# Mutations at the interface of a nanobody with RanBP2

The starting design is a 122-residue nanobody (VHH) set against strands and loops of the RanBD1 domain of the human E3 SUMO-protein ligase RanBP2. All structures are predictions, and every outcome comes from scoring their interfaces rather than from measurement.

Target sequence: HFEPVVPLPDKIEVKTGEEDEEEFFCNRAKLFRFDVESKEWKERGIGNVKILRHKTSGKIRLLMRREQVLKICANHYISPDMKLTPNAGSDRSFVWHALDYADELPKPEQLAIRFKTPEEAALFKCKFEEAQSILKA

Starting design: DVQLVESGGGLVQPGGSLRLSCAASGFTSSIAYMGWFRQAPGKEREFIGAIRVSSGETWYAYSEKGRFTISRDNSKNTLYLQMNSLRPEDTAVYYCAAWVLSARTYTLLEYWGQGTLVTVSS

Folding the sequences together gives this model.
Amino acid sequence: HFEPVVPLPDKIEVKTGEEDEEEFFCNRAKLFRFDVESKEWKERGIGNVKILRHKTSGKIRLLMRREQVLKICANHYISPDMKLTPNAGSDRSFVWHALDYADELPKPEQLAIRFKTPEEAALFKCKFEEAQSILKA
Amino acid sequence: DVQLVESGGGLVQPGGSLRLSCAASGFTSSIAYMGWFRQAPGKEREFIGAIRVSSGETWYAYSEKGRFTISRDNSKNTLYLQMNSLRPEDTAVYYCAAWVLSARTYTLLEYWGQGTLVTVSS
């Protein structure tokens, strides 16, 4: 009969704003944003894209942070009428638009996301649409 | 020709209310989003809130915390901003903006109005 001794952590965990949210999806992806002036897709970051549901309000959002500095590069609510459109010529990329809060001035943006494999992209789409179904109920 | 025209600005006492209007005309494609922004003298433009036209969903800057309400009259193609419990810090030029999704290019085209001045002072 043993009772392990577990030391208590000494550190106070840094709040991320995700503490009251349940994670529906998390995987590594590359994010792009369309720049209207230059007419180019510009890379916004690489990191974990998450779909999060607030435990109290039930609102669901997409959140992505750059993995090295953890700076937010996508942050927007998911709406039932959003549509993930496959990016032409890719089986692992999607394009959509949303009112995004990642930058200091929130604005509607065109976003694209690319996963390492088609299977990861399919799971993302499945979870995104599952979130939309929950919001319609 | 595409146009956004704000109205309803003016002088109001602290604690008072104003309702701003933004009339949208000349749009040949469906508007995807409309929003309100403001810019106080010497400051950067800041987000107040927006509406996704297809769903009617609204989003607000945290700083507004229940004082401001966005609504839209689809039949008149007009966006409203109801502002209550106004403070001197709300003094700014208020701008209406619209985003139109071009079906041909899948590009969000951004349009801004000229703004309407709101002054909150005793």
């Amino acid at each position: 009969h043993f009772e392990p001794v577990v030391p208590l952590p000494d550190k106070i965990e840094v709040k991320t704003g995700e503490e009251d949210e349940e994670e529906f999806f998390c995987n590594r992806a590359k994010l792009f944003r369309f720049d209207v002036e230059s007419k180019e897709w510009k890379e916004r970051g690489i990191g974990n894209v998450k779909i999060l549901r607030h435990k109290t309000s039930g609102k669901i959002r997409l959140l992505m942070r750059r993995e090295q500095v953890l700076k937010i590069c996508a942050n927007h609510y998911i709406s039932p009428d959003m549509k993930l459109t496959p990016n032409a010529g890719s089986d692992r990329s999607f394009v959509w638009h949303a009112l995004d809060y990642a930058d200091e001035l929130p604005k509607p943006e065109q976003l694209a996301i690319r996963f390492k494999t088609p299977e990861e992209a399919a799971l993302f789409k499945c979870k995104f649409e599952e979130a939309q179904s929950i919001l319609k109920a | 020709d595409v146009q956004l025209v704000e109205s309803g600005g003016g002088l109001v006492q602290p604690g008072g209310s104003l309702r701003l209007s933004c009339a949208a005309s000349g749009f040949t494609s469906s508007i995807a989003y409309m929003g309100w922004f403001r810019q106080a003298p010497g400051k950067e433009r800041e987000f107040i809130g927006a509406i996704r036209v297809s769903s009617g969903e609204t989003w607000y800057a945290y700083s507004e915390k229940g004082r401001f309400t966005i609504s839209r009259d689809n039949s008149k193609n007009t966006l409203y901003l109801q502002m209550n419990s106004l403070r001197p810090e709300d003094t700014a030029v208020y701008y209406c903006a619209a985003w139109v999704l071009s079906a041909r290019t899948y590009t969000l085209l951004e349009y801004w109005g000229q703004g309407t001045l709101v002054t909150v002072s005793s």

Numbering is sequential along each chain, not by an antibody scheme. In CDR1, Y33 hydrogen-bonds to the backbone of target H97 and A98. In CDR2, R52 forms a salt bridge with target D81, while W59 covers target Y77 and L99. Framework residues F37 and F47 meet the target loop spanning Y101 to K107, and the backbones of CDR3 residues Y106 and L108 hydrogen-bond to target Q110. Each design is made from, and compared with, the best so far, called the incumbent.

## T107R

T107R leaves the score about level, and the starting design remains the incumbent. Threonine at this CDR3 position contacts target F34. The longer arginine also reaches target W41, without evident benefit.

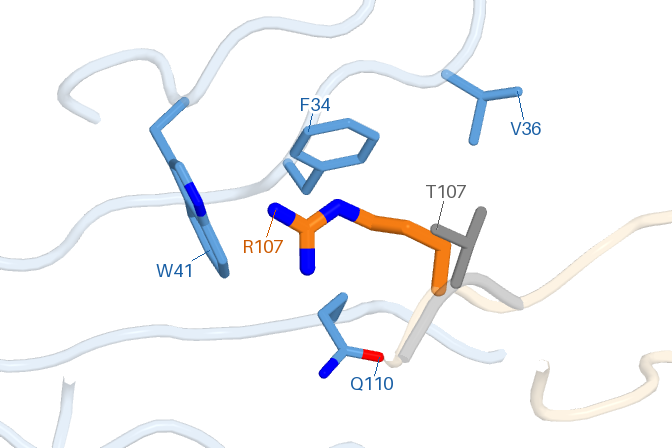
T107R beside target F34, V36, W41 and Q110, with the old side chain gray, the new one orange and target residues blue. Only one of the repeated predictions is pictured each time, with dashes for its possible hydrogen bonds; the text counts only contacts that most of the models share.

## W99Y + Y106P

W99Y + Y106P is far inferior by the score and is dropped. In the incumbent's CDR3, W99 lies against target K107 and P108, while Y106 contacts target V95 and Q110. The mutant cannot be placed reliably. Proline lacks an amide hydrogen and restricts the backbone, so it may disrupt the bond to target Q110, but this design does not separate the mutations.

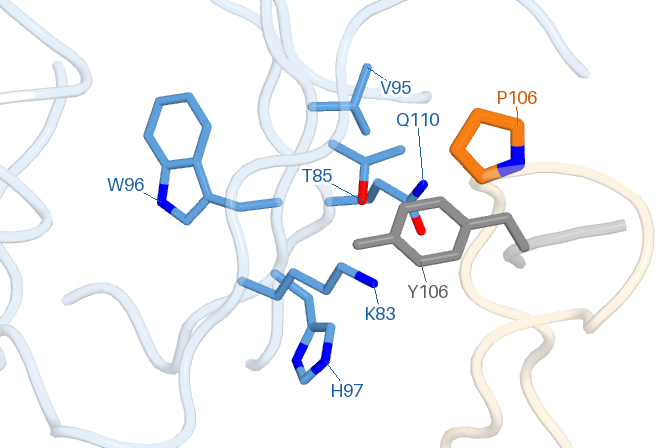
Y106P with target K83, T85, V95, W96, H97 and Q110.

## W59G

W59G is expected to help and gives a new incumbent. The CDR2 tryptophan rests on target Y77 and L99, whereas glycine only grazes target L99, Y101 and P106. Some framework contacts disappear, but binder Y33, A50 and R52 gain contacts with target L99, P108 and M82, respectively. Removing the bulky ring plausibly lets these residues settle closer.

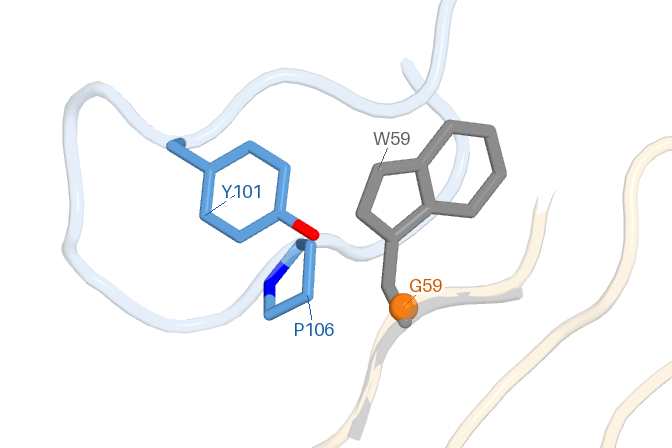
W59G near target Y101 and P106, with the old binder laid onto the new pose.

## S102D + T107R

By the score, S102D + T107R is superior, and both CDR3 mutations are carried forward. Neither serine nor aspartate at 102 makes a consistent target contact, and arginine at 107 meets target F34 as threonine does. The contacts do not explain the gain. T107R alone is neutral, but that comparison precedes W59G, so neither mutation can take sole credit.

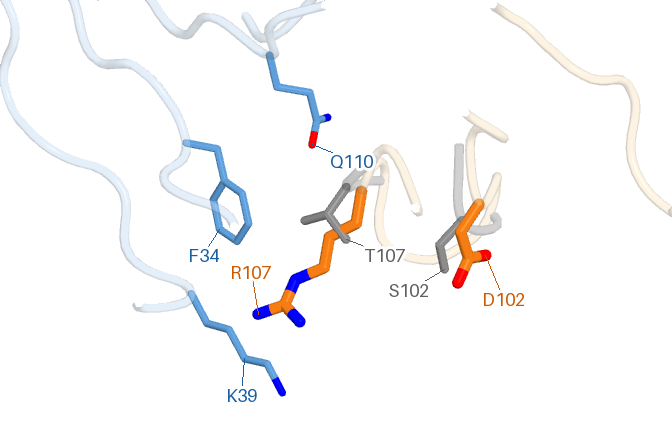
S102D + T107R with target F34, K39 and Q110.

## R52I + Y106H

R52I + Y106H is expected to hurt greatly and is rejected. Isoleucine touches target L99 but cannot reproduce arginine's salt bridge to target D81 or its hydrogen bond to the target H97 backbone. Histidine keeps the backbone bond to target Q110 while losing contact with target T85. The missing arginine interactions are a likely cause, although they are not isolated.

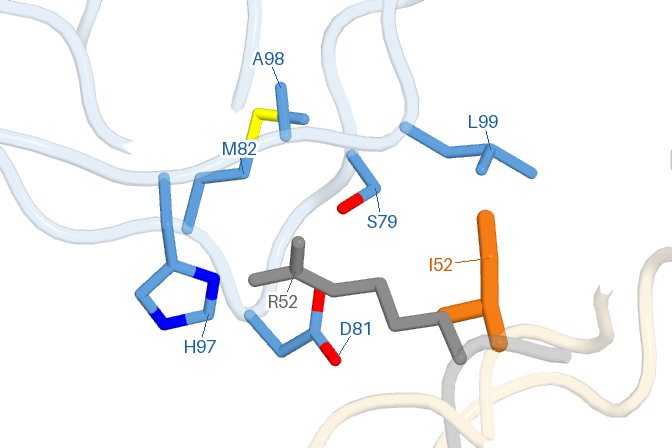
R52I among target S79, D81, M82, H97, A98 and L99.

## G59W

The reversion G59W is inferior by the score, so glycine stays. Tryptophan regains target Y77 and L99, the pose shifts, and the earlier framework contacts return. However, binder Y33 loses its hydrogen bonds to the backbone of target H97 and A98, suggesting that bulk here compromises the fit of CDR1.

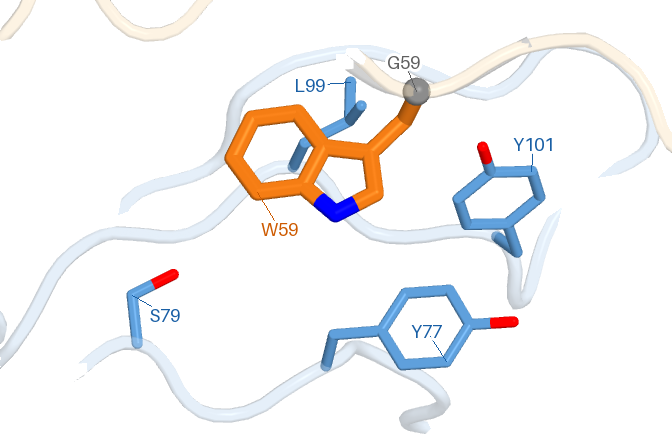
G59W near target Y77, S79, L99 and Y101, with the old binder superimposed on the new pose.

## W99Y

On its own, W99Y is roughly neutral and is not adopted. Either aromatic ring lies against target P108, so tyrosine appears to offer enough surface. This points toward Y106P as the source of the earlier paired loss, though the background now differs.

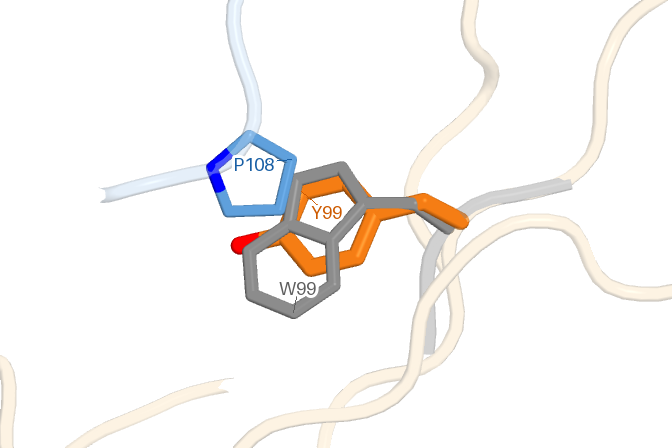
W99Y next to target P108.

## L108N

The score rates L108N far inferior, and the incumbent stands. This CDR3 leucine nestles against target H97 and Q110 and bonds to the latter through its backbone. With asparagine, no dependable pose emerges. A polar amide probably cannot replace the nonpolar packing that holds this backbone in place.

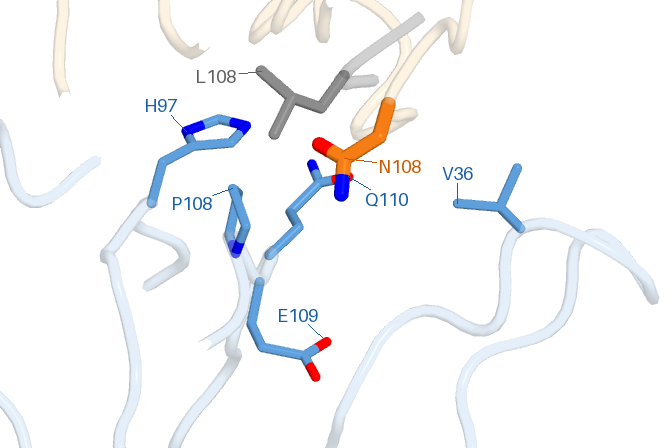
L108N with target V36, H97, P108, E109 and Q110.

## G59Y

G59Y is expected to hurt severely and is discarded. Tyrosine makes fuller contact with target L99 than glycine does, and CDR2 gains hydrogen bonds to target S79 and D81. Yet binder Y33 again loses its bonds to the target backbone. Both aromatic residues tried here seem to gain local contact at the expense of Y33.

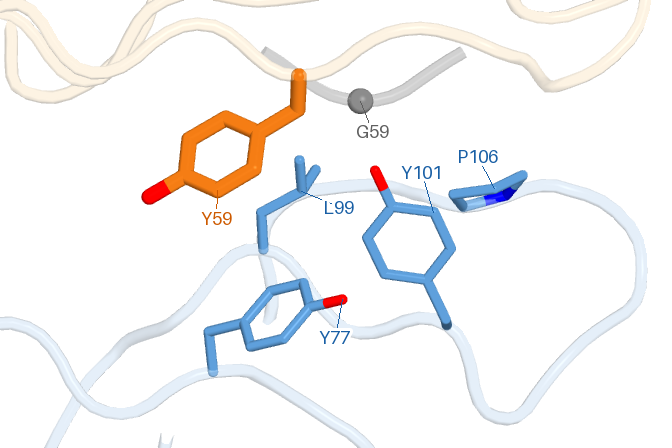
G59Y beside target Y77, L99, Y101 and P106.

## Y106W

Y106W scores about even with the incumbent, which is retained. Tryptophan preserves tyrosine's contact with target T85 and the backbone bond to target Q110, and adds target V95. Elsewhere, binder Y60 meets target H1, while binder R107 approaches the like-charged target K39, possibly offsetting the added packing.

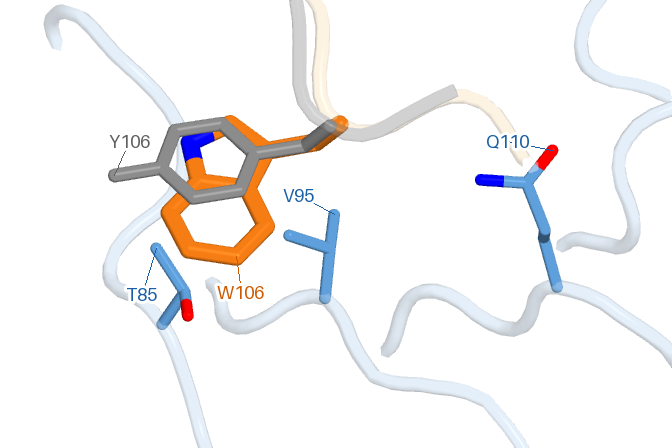
Y106W with target T85, V95 and Q110.

## E57I

E57I is markedly inferior by the score and is not kept. The CDR2 glutamate lies along target L99, whereas isoleucine only brushes target S79 and L99. Despite gains elsewhere, binder F47 loses target L105 and K107, and binder A50 loses target P108. A branched side chain may fit less well than flexible glutamate, even beside a hydrophobic residue.

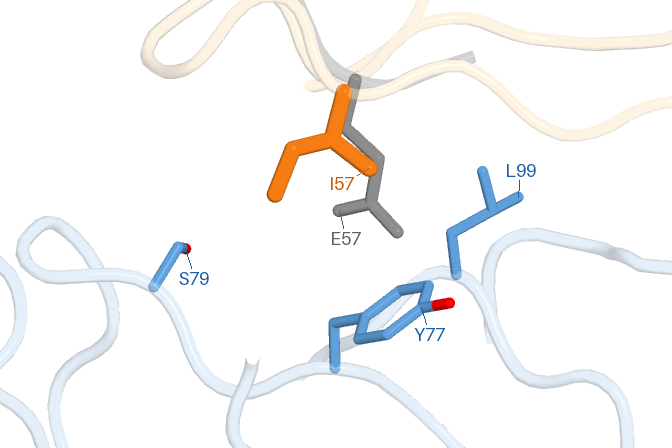
E57I near target Y77, S79 and L99.

## T58I

T58I is expected to help slightly and joins the incumbent. Threonine and isoleucine at this CDR2 position both make only marginal contact with target L99 and Y101, leaving the small gain unexplained.

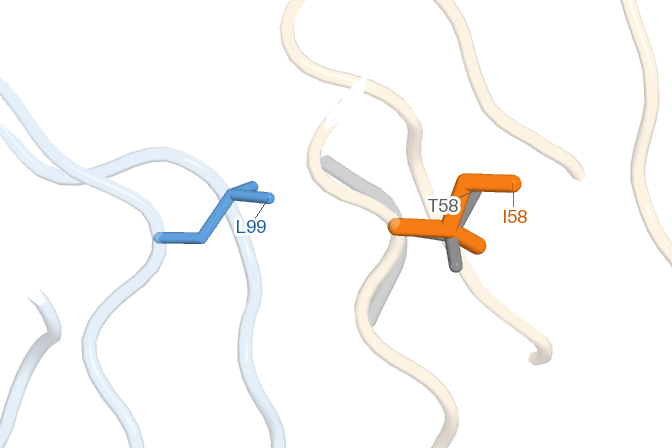
T58I beside target L99.

## R52V + R107E

R52V + R107E is far inferior by the score and is set aside. The mutant has no reliable placement. Valine cannot supply arginine's bonds to target D81 and H97, and glutamate reverses the charge beside target F34. Either change could contribute.

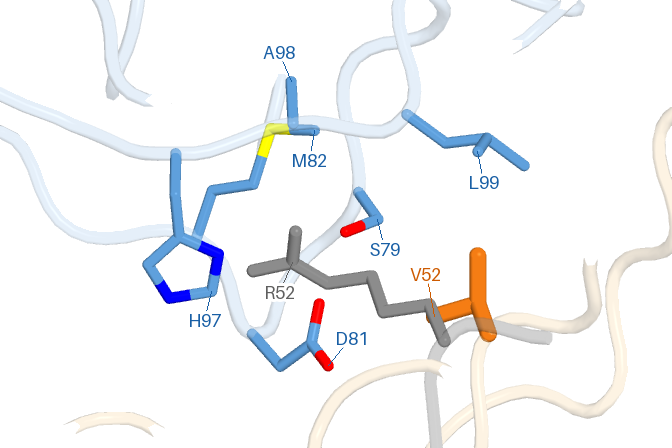
R52V with target S79, D81, M82, H97, A98 and L99.

## A32N + R52T

A32N + R52T is expected to hurt substantially, leaving the incumbent unchanged. In CDR1, asparagine contacts target H97 more fully than alanine does. Threonine at 52, however, merely skims target L99, and binder S54 also loses its packing with target D81. Loss of the salt bridge plausibly outweighs the added contact.

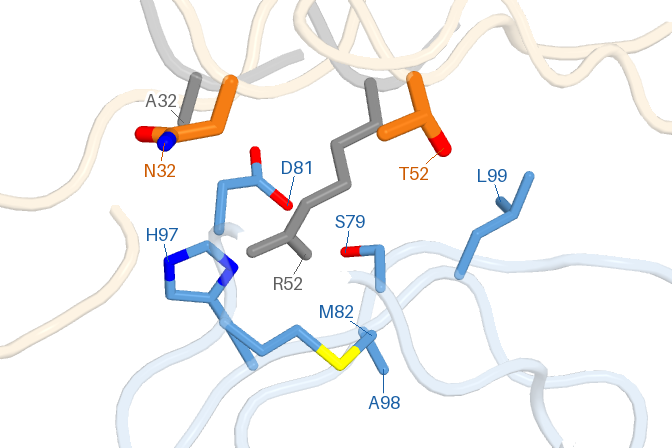
A32N + R52T among target S79, D81, M82, H97, A98 and L99.

## Y33I + R52V

By the score, Y33I + R52V is greatly inferior, and it is rejected. No trustworthy pose is obtained. Neither aliphatic side chain can replace the hydrogen bonds to target H97 and A98 or the salt bridge to target D81. That probably accounts for the result, though each mutation's share is unknown.

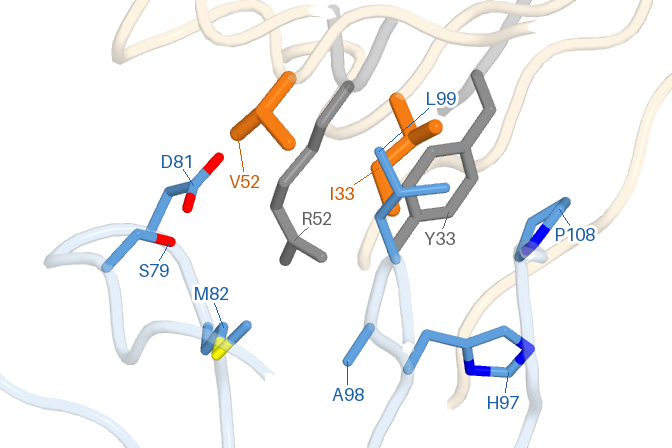
Y33I + R52V with target S79, D81, M82, H97, A98, L99 and P108.

## T58I + W59G + S102D + T107R

The best design overall carries T58I + W59G + S102D + T107R. It is far superior to the starting design by the score, and its interface is predicted with confidence.

Final design: DVQLVESGGGLVQPGGSLRLSCAASGFTSSIAYMGWFRQAPGKEREFIGAIRVSSGEIGYAYSEKGRFTISRDNSKNTLYLQMNSLRPEDTAVYYCAAWVLDARTYRLLEYWGQGTLVTVSS

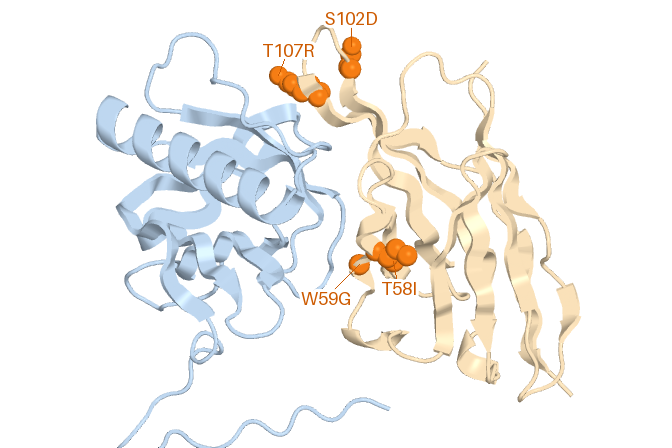
The final complex, with the target pale blue, the binder pale orange and side chains that differ from the start as orange spheres.

## What the predictions favor

The predictions favor a binder with tyrosine at 33, bonded to the backbone of target H97 and A98, and arginine at 52, paired with target D81. Every design replacing either fares far worse, although each also carries a second mutation. Nonpolar leucine suits position 108, beside target H97 and Q110, and glutamate is preferred to isoleucine at 57. Positions 99 and 106 accept either tyrosine or tryptophan. Isoleucine at 58 is slightly favored, and binder D102 and R107 are favored together, for unclear reasons.

At binder position 59, glycine is preferred, apparently because it leaves room for Y33 to seat against the target. The predictions argue against bulky aromatics there, shorter uncharged residues at 52, asparagine at 108 and probably proline at 106.